A leucine sits in a loop at the middle of the binding site on this rhodanese domain-containing protein from Dekkera bruxellensis. Glutamines and arginines lie nearby, along with an acidic loop and the aromatic rings of the C-terminal tail.

The target sequence is: MAFTVADLKYIEPSVLREWILKRDEKFPFLIIDVRDSDYVGGHIKGSKNIPSAQVKHELPNIYDTLKEINCKSIVFHCTLSQQRGPSSAMMLLRYLNAVIESSKSSSDEIKFAKSINVYVLRGGFARWQNIYGGDEELTEDYDKKFWTNEF

The starting design, a 70-residue minibinder, is: QPPLTPAQRRLVIRLYSPYIRTQQRAERRFRRDYRRQHGGASEDEIDRVFHALMADVERAFEAEVARRLQ

Modelled complex:
């Protein structure tokens, strides 16, 4: 059965924190930060910045990475996770549907594509930094002044 | 991604600060109101509805930021 908007999941900051703290083990995951010009004031440790304008072009590379490391969990976020994060996540779900529907896809590849969980980080980096910005195990390059002056 | 110049960084801060505050408030109000009107709605459903409402708003804001950075 193909993915729909109902298959997009939201993940709380506390759950993603647990994944990061237990990273070296049992399941790989990716974090894709889709901020564009607003990629400032820090970022989640281990995240990769793919500006939202580039996400559609990058979907094949993202999918290939998921396959290469056998990764079934991927988290998208932007500053607020109100639009760019969810839209980027939906683009991947549609890409996965194309893999599932393709006559060129093997049974094993279809099974892999169906096994991928696509998440959006609820509240985006704005909420993440409010809770975890000061924790160097969770946040890199944090600029507290940027966030304090803005909130 | 190349770093912003100091001038570009100041502009980003000036544009995003009120936008972030406004959008966080709007989301909190929307979630509260939606829960009251749709008892039993999951948080994920509320997220999806709000995302649909905000699609054009954020696109317009991002386009304005891009124009101003040029």
């Amino acid at each position: 059965m193909a993915f729909t908007v109902a298959d997009l999941k939201y993940i709380e900051p506390s759950v993603l924190r647990e994944w990061i703290l237990k990273r070296d083990e049992k399941f790989p995951f990716l974090i894709i930060d889709v901020r564009d010009s607003d990629y400032v004031g820090g970022h989640i440790k281990g995240s990769k910045n793919i500006p939202s304008a580039q996400v559609k072009h990058e979907l094949p590379n993202i999918y290939d990475t998921l396959k290469e490391i056998n990764c079934k969990s991927i988290v998208f976020h932007c500053t607020l996770s109100q639009q760019r994060g969810p839209s980027s996540a939906m683009m991947l779900l549609r890409y996965l549907n194309a893999v599932i529907e393709s006559s060129k896809s093997s049974s094993d590849e279809i099974k892999f594509a169906k096994s991928i969980n696509v998440y959006v980080l609820r509240g985006g980096f704005a909420r993440w930094q409010n809770i975890y910005g000061g924790d160097e195990e969770l946040t890199e390059d944090y600029d507290k002044k940027f966030w304090t002056n803005e909130f | 991604q190349p770093p912003l110049t100091p001038a570009q960084r100041r502009l980003v801060i000036r544009l995003y600060s009120p936008y972030i505050r406004t959008q966080q408030r709007a989301e909190r109000r929307f979630r509260r109101d939606y829960r009251r009107q749709h008892g039993g709605a999951s948080e994920d459903e509320i997220d999806r509805v709000f995302h649909a409402l905000m699609a054009d708003v954020e696109r317009a804001f991002e386009a304005e930021v891009a124009r101003r950075l040029q």

Binder helix 1 runs past target Phe146, Asp38 and that leucine, Leu80, while helix 2 meets target Tyr10, Arg122 and the stretch from Gln82 to Ser87. However plausible they look, the structures and binding effects here are all computed, with none measured. Each mutant is made from the best design so far, the baseline, and compared with it.

## Glu62 to tryptophan

The p.Glu62Trp mutation is predicted to spare affinity for the target. On helix 2, Glu62 forms a salt bridge with target Arg84 but sits near the like charges of Asp36 and Asp38. Tryptophan gives up both attraction and repulsion to lie against Asp38 and Arg84, and binder Tyr16 gains hydrogen bonds to that pair. The changes may simply cancel, and glutamate stays.

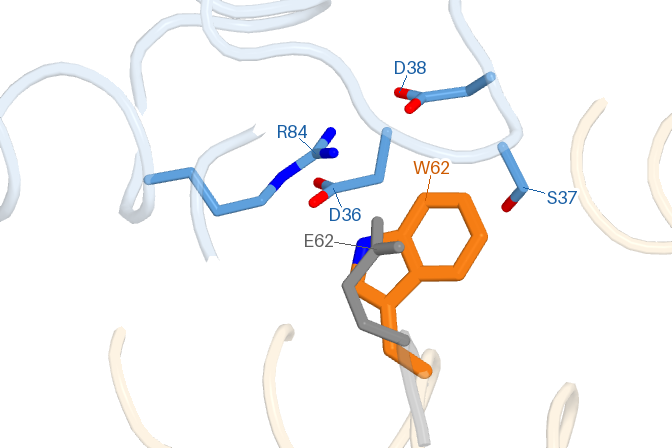
The p.Glu62Trp edit, with the old side chain gray, the new one orange, and target Asp36, Ser37, Asp38 and Arg84 blue. Dashes in these pictures mark polar contacts in a single prediction; the text counts only contacts that most of the models share.

## Ile20 to phenylalanine

As a variant of the baseline, p.Ile20Phe is a weaker predicted binder. Ile20, on helix 1, rests against target Thr79 and Trp147. The ring keeps Thr79 and reaches Asp38, Leu80 and Phe151, but loses Trp147. Despite its wider reach, it probably suits this space less well than the compact isoleucine.

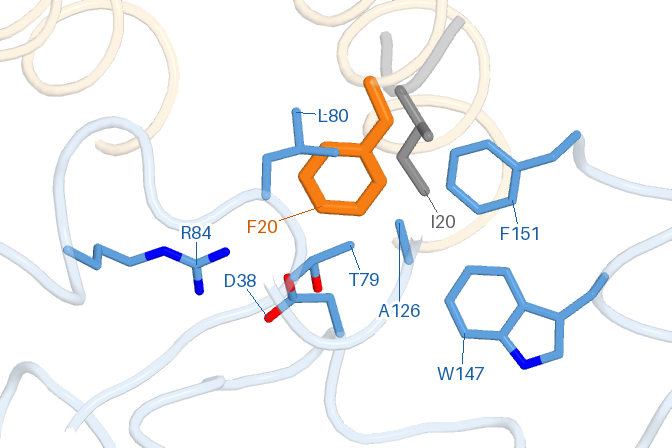
The p.Ile20Phe edit among target Asp38, Thr79, Leu80, Trp147 and Phe151.

## His51 to asparagine

Modelling p.His51Asn suggests essentially unchanged binding. His51, midway along helix 2, contacts target Gln83 and Pro86 and hydrogen-bonds to Ser87. Asparagine instead bonds to target Tyr10 and leans on Gln82, apparently an even trade, and the baseline stands.

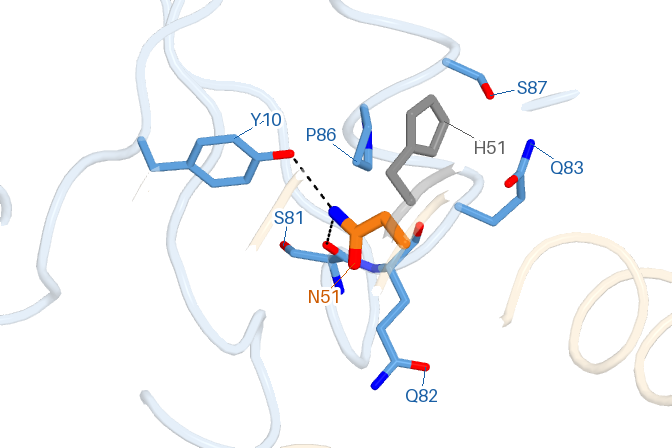
The p.His51Asn edit with target Tyr10, Gln82, Gln83, Pro86 and Ser87.

## Glu43 to leucine

The p.Glu43Leu mutation boosts predicted affinity and is carried forward. Although its charge is complementary, Glu43 on helix 2 only grazes target Arg122. Leucine settles against that arginine, whose long side chain offers nonpolar surface as well as charge. This packing may explain the gain, though other contacts shift too: binder Ser17 hydrogen-bonds to target Asn149 and binder Arg48 to the target Leu8 backbone, while binder Glu27 loses its bond to target Gln82.

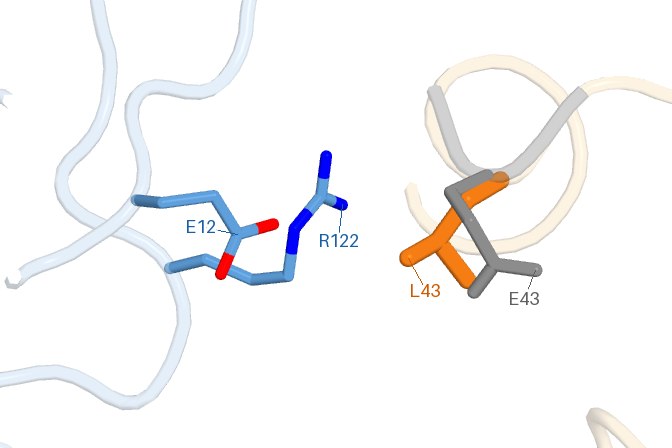
The p.Glu43Leu edit beside target Glu12 and Arg122.

## Val12 to alanine

Against the new baseline, p.Val12Ala is predicted to be a far weaker binder. Val12 on helix 1 only brushes target Ser37 and Asp38, and alanine retains just the touch on Ser37. Nearby, binder Ile13 gains contacts and binder Ser17 switches its hydrogen bond from target Asn149 to the Glu150 backbone. The helix may be settling differently, but the contacts do not explain so large a loss.

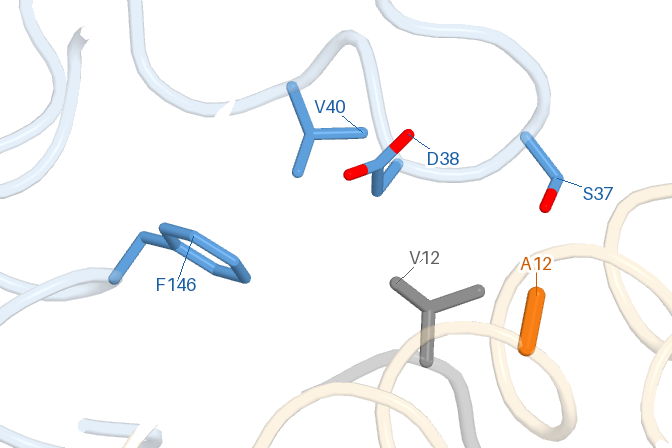
The p.Val12Ala edit near target Ser37, Asp38, Val40 and Phe146.

## Asp44 to leucine

Modelling p.Asp44Leu suggests much poorer binding. Asp44 on helix 2 lies against target Tyr10, hydrogen-bonds to its backbone and forms a salt bridge with Arg122. Leucine has a similar branched shape but can make neither polar interaction, which is probably why the mutant cannot be placed reliably on the target.

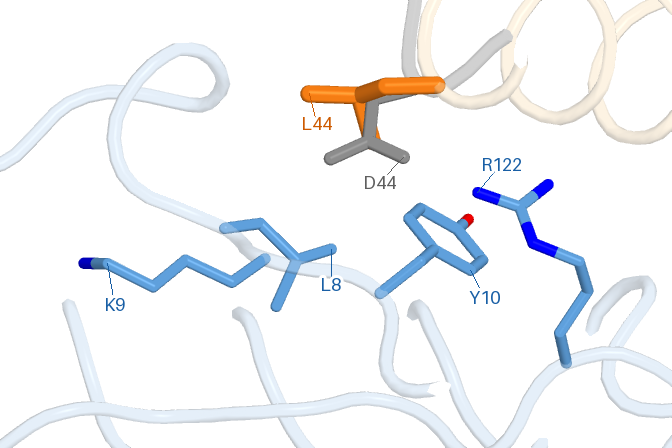
The p.Asp44Leu edit with target Leu8, Lys9, Tyr10 and Arg122.

## His51 to phenylalanine

The p.His51Phe mutation raises computed affinity and joins p.Glu43Leu in the baseline. Histidine's hydrogen bonds to target Ser87 and the Gln83 backbone disappear, and the phenyl ring nestles among target Leu8, Gln83, Pro86 and Ser87. Since polar asparagine made no real difference, this partly hydrophobic patch seems to reward nonpolar packing more than hydrogen bonding.

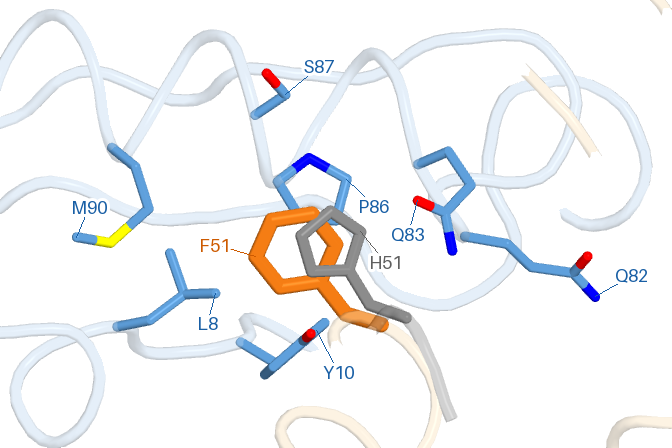
The p.His51Phe edit among target Leu8, Gln83, Pro86, Ser87 and Met90.

## Val12 to histidine

The p.Val12His variant is expected to bind more weakly than the baseline. Where valine skims target Ser37 and Asp38, histidine presses on both and hydrogen-bonds to the Ser37 backbone. Meanwhile binder Glu58 trades its backbone partner from target Gln83 to Arg84 and approaches the negative Asp38. Accommodating the ring may cost more than its contacts return.

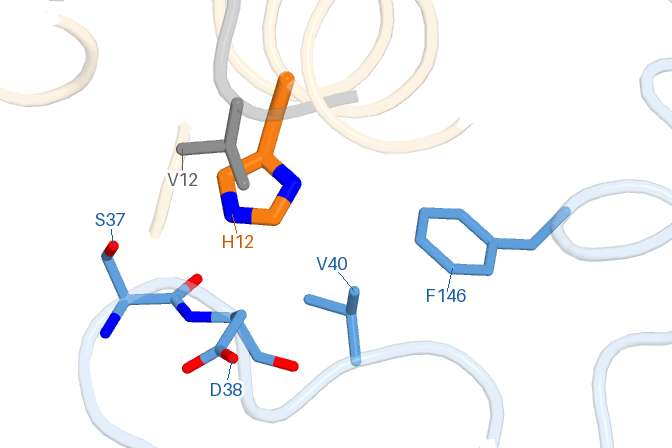
The p.Val12His edit beside target Ser37 and Asp38.

## Ile13 to glycine

Modelling p.Ile13Gly suggests better binding, and the edit is kept. Ile13 on helix 1 lies against target Phe146 and Phe151, which glycine hardly reaches, but binder Val12 now makes firmer contact with target Asp38. Glycine usually costs helix stability, so the gain is surprising. Perhaps removing bulk lets the helix sit more comfortably beside the aromatic tail.

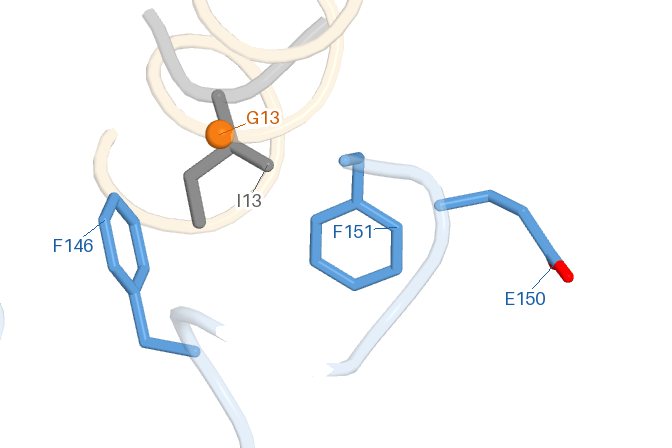
The p.Ile13Gly edit facing target Phe146, Glu150 and Phe151.

## Gln23 to methionine

The p.Gln23Met mutation leaves predicted affinity about the same and is not adopted. Gln23 on helix 1 rests on target Leu80 and hydrogen-bonds to Gln82 through both side chain and backbone. Methionine, similarly long and flexible, preserves the packing and the backbone bond, so the side-chain bond appears replaceable.

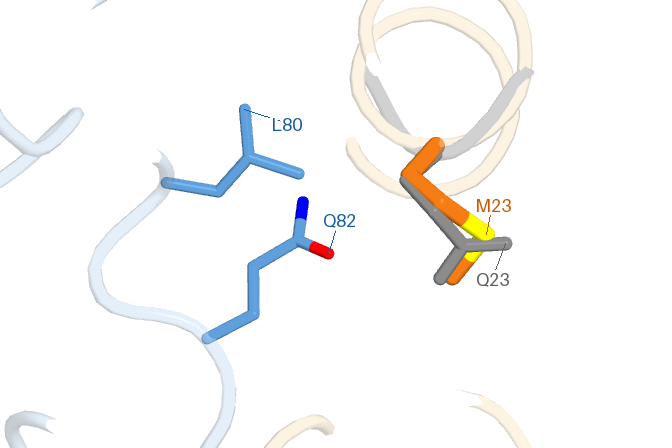
The p.Gln23Met edit with target Leu80 and Gln82.

## Gln24 to methionine

As a variant of the baseline, p.Gln24Met is a weaker binder in the prediction. At this neighbouring helix 1 position, both side chains lie against target Leu80, so the contacts offer no explanation. Facing a leucine is evidently no guarantee that a more hydrophobic residue helps.

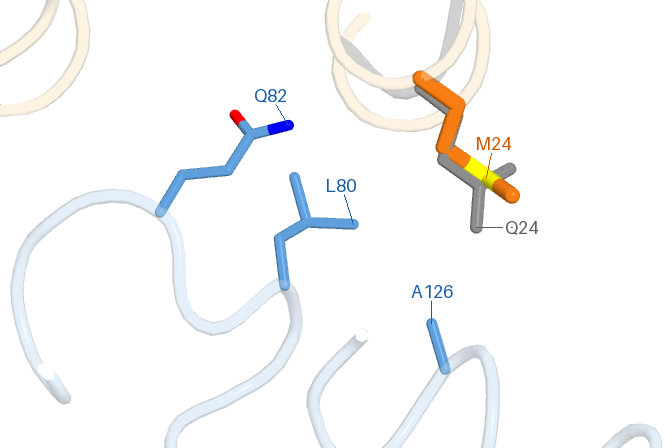
The p.Gln24Met edit near target Leu80, Gln82 and Ala126.

## Glu62 to lysine

The calculation for p.Glu62Lys suggests little change in binding. Reversing the charge replaces the salt bridge to target Arg84 with one to Asp36 and adds a hydrogen bond to Ser37, but Arg84 is now a like charge. Elsewhere, binder Arg9 loses its bridge to target Asp143, and binder Glu58 its bond to the Gln83 backbone. This mixed patch seems to give either charge both a partner and a penalty, and Glu62 remains.

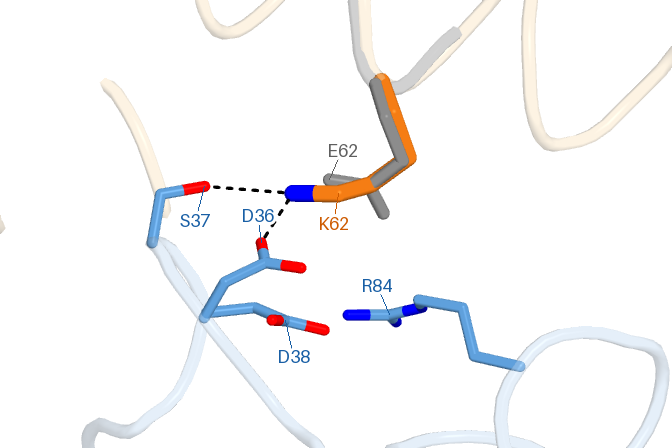
The p.Glu62Lys edit among target Asp36, Ser37, Asp38 and Arg84.

## Gly13 to proline

The p.Gly13Pro mutation compromises predicted affinity. Proline restores packing against target Phe146 and Phe151, but binder Val12 eases off target Asp38 and the salt bridge from binder Arg9 to target Asp143 breaks. As with isoleucine, bulk here may hinder the seating of helix 1, and proline, lacking an amide hydrogen, may also distort it.

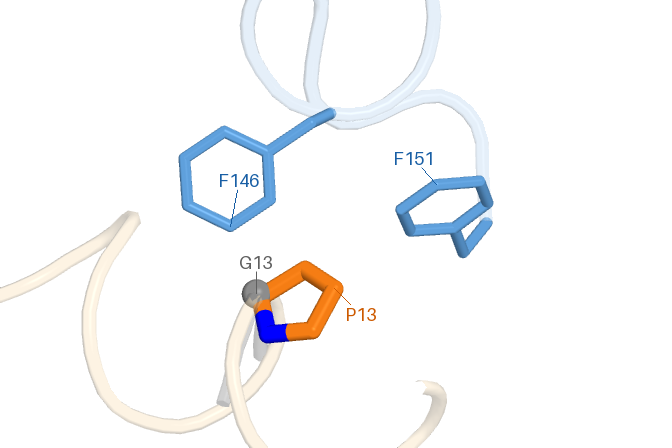
The p.Gly13Pro edit facing target Phe146 and Phe151.

## Leu69 to glycine

The p.Leu69Gly variant is computed to be a much weaker binder than the baseline. Leu69, at the end of helix 2, makes only glancing contact with target Ser37, yet the mutant has no dependable bound arrangement. That contact cannot account for the drop; the leucine may instead support the binder's own fold.

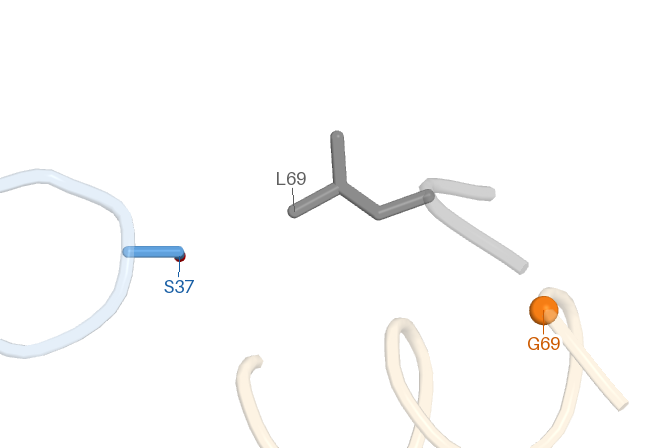
The p.Leu69Gly mutant laid onto the earlier design's pose, near target Ser37.

## Gln23 to isoleucine

Modelling p.Gln23Ile suggests far poorer binding. Isoleucine touches target Leu80 and Gln82 but loses glutamine's hydrogen bonds to Gln82, and a new one from binder Glu27 does not compensate. Methionine kept the backbone bond and was tolerated, so branching next to the main chain may spoil that geometry.

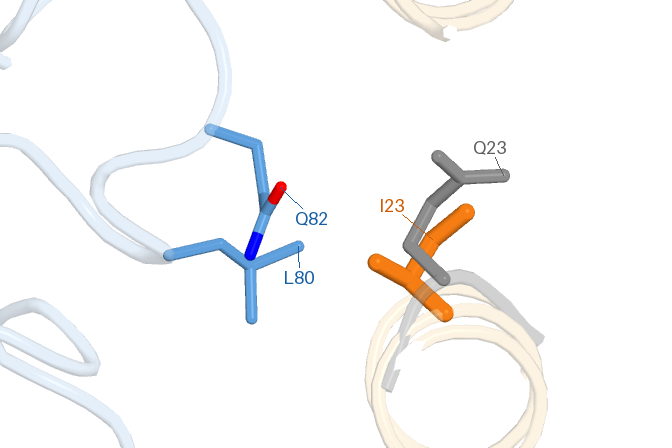
The p.Gln23Ile edit beside target Leu80 and Gln82.

## Arg10 to histidine

The p.Arg10His mutation is expected to spare affinity, and the baseline is unchanged. Early in helix 1, either side chain lies against target Phe151, plausibly because both offer it a flat group. An added hydrogen bond from binder Ser17 to target Asn149 brings no clear benefit.

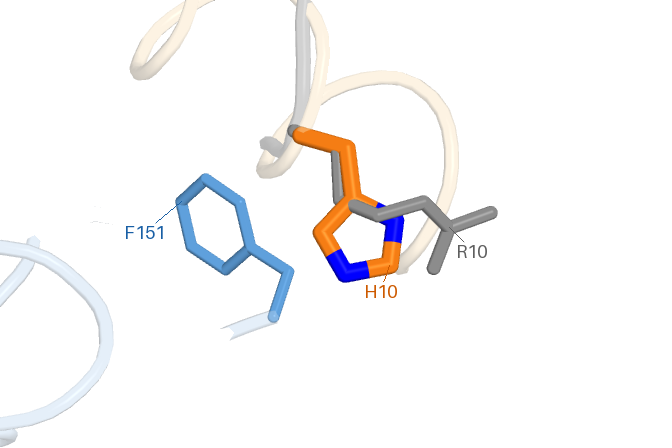
The p.Arg10His edit next to target Phe151.

## Asp47 to glutamate

As a variant of the baseline, p.Asp47Glu is a far weaker predicted binder. Asp47 on helix 2 rests on target Tyr10, makes a backbone hydrogen bond with it and pairs with Arg122. Glutamate keeps the packing and salt bridge but loses the hydrogen bond, and binder Glu58 also loses its bond to the target Gln83 backbone. The extra methylene may be enough to nudge helix 2 out of position.

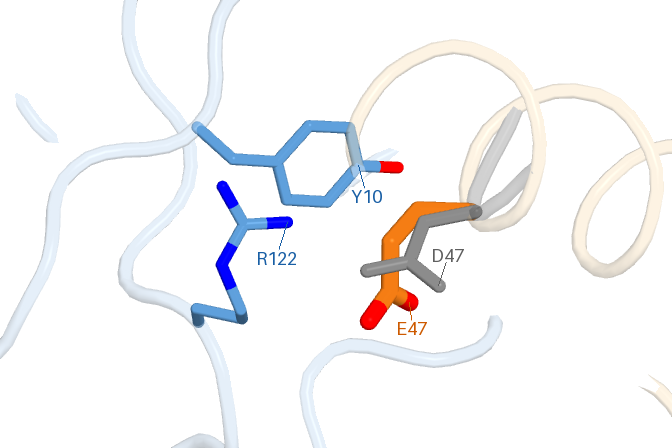
The p.Asp47Glu edit with target Tyr10 and Arg122.

## Asp44 to isoleucine

The calculation for p.Asp44Ile points to much poorer binding. As with leucine, no trustworthy complex emerges. Neither hydrophobic residue can replace aspartate's bonds to target Arg122 and the Tyr10 backbone, which strengthens the case that the carboxylate matters.

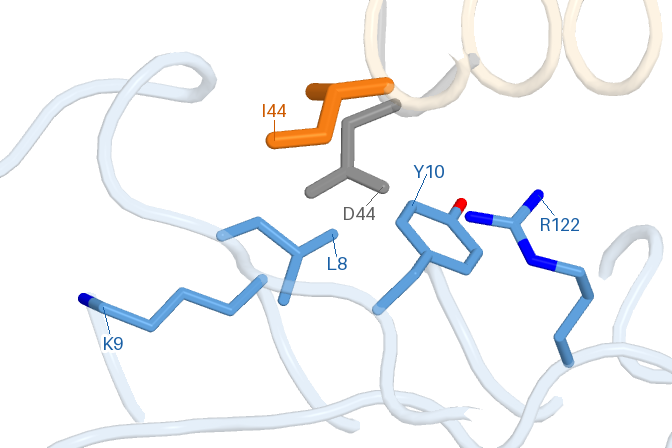
The p.Asp44Ile edit near target Leu8, Lys9, Tyr10 and Arg122.

## Gln23 to aspartate

The p.Gln23Asp mutation severely compromises predicted affinity. Glutamine spans target Leu80 and Gln82, whereas this mutant finds no convincing placement. Aspartate is probably too short to do the same, and it would put a charge against the leucine.

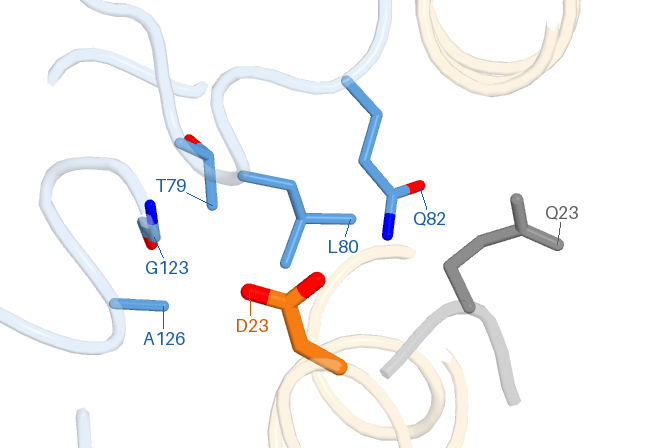
The p.Gln23Asp mutant laid onto the earlier design's pose, with target Thr79, Leu80 and Gln82.

## The resulting design and what the target favors

The best design is p.Ile13Gly + p.Glu43Leu + p.His51Phe, and it is predicted to bind far better than the start, with a confidently modelled interface.

Its sequence is: QPPLTPAQRRLVGRLYSPYIRTQQRAERRFRRDYRRQHGGASLDEIDRVFFALMADVERAFEAEVARRLQ

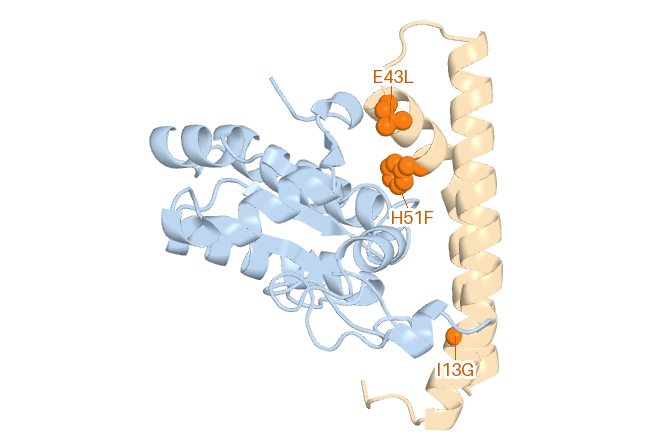
The whole final complex, with the target pale blue, the binder pale orange and the changes at binder positions 13, 43 and 51 as orange spheres.

On helix 2, the predictions favor aspartates at binder positions 44 and 47, facing target Tyr10 and Arg122, with a leucine at 43 against the same arginine. Position 51 does best with a nonpolar ring, which in the final model contacts target Gln83, Pro86, Ser87 and Met90. Binder Arg48 bonds to the target's N-terminal backbone and binder Glu58 engages Gln83 and Arg84, though no mutant tests either.

On helix 1, they favor a long, flexible, neutral side chain at 23 to meet target Leu80 and Gln82, along with glutamine at 24, isoleucine at 20 and valine at 12. Glycine is the best residue tried at 13, opposite target Phe146 and Phe151. Binder positions 10 and 62 tolerate the substitutions tried without gaining from them.

The predictions argue against hydrophobic residues at 44, a longer acid at 47, beta-branching or a short acid at 23, proline at 13, and rings at 12 or 20, even where these add contacts. They also warn against trimming binder Val12 or Leu69, both of which appear to matter far more than their modest contact with the target suggests.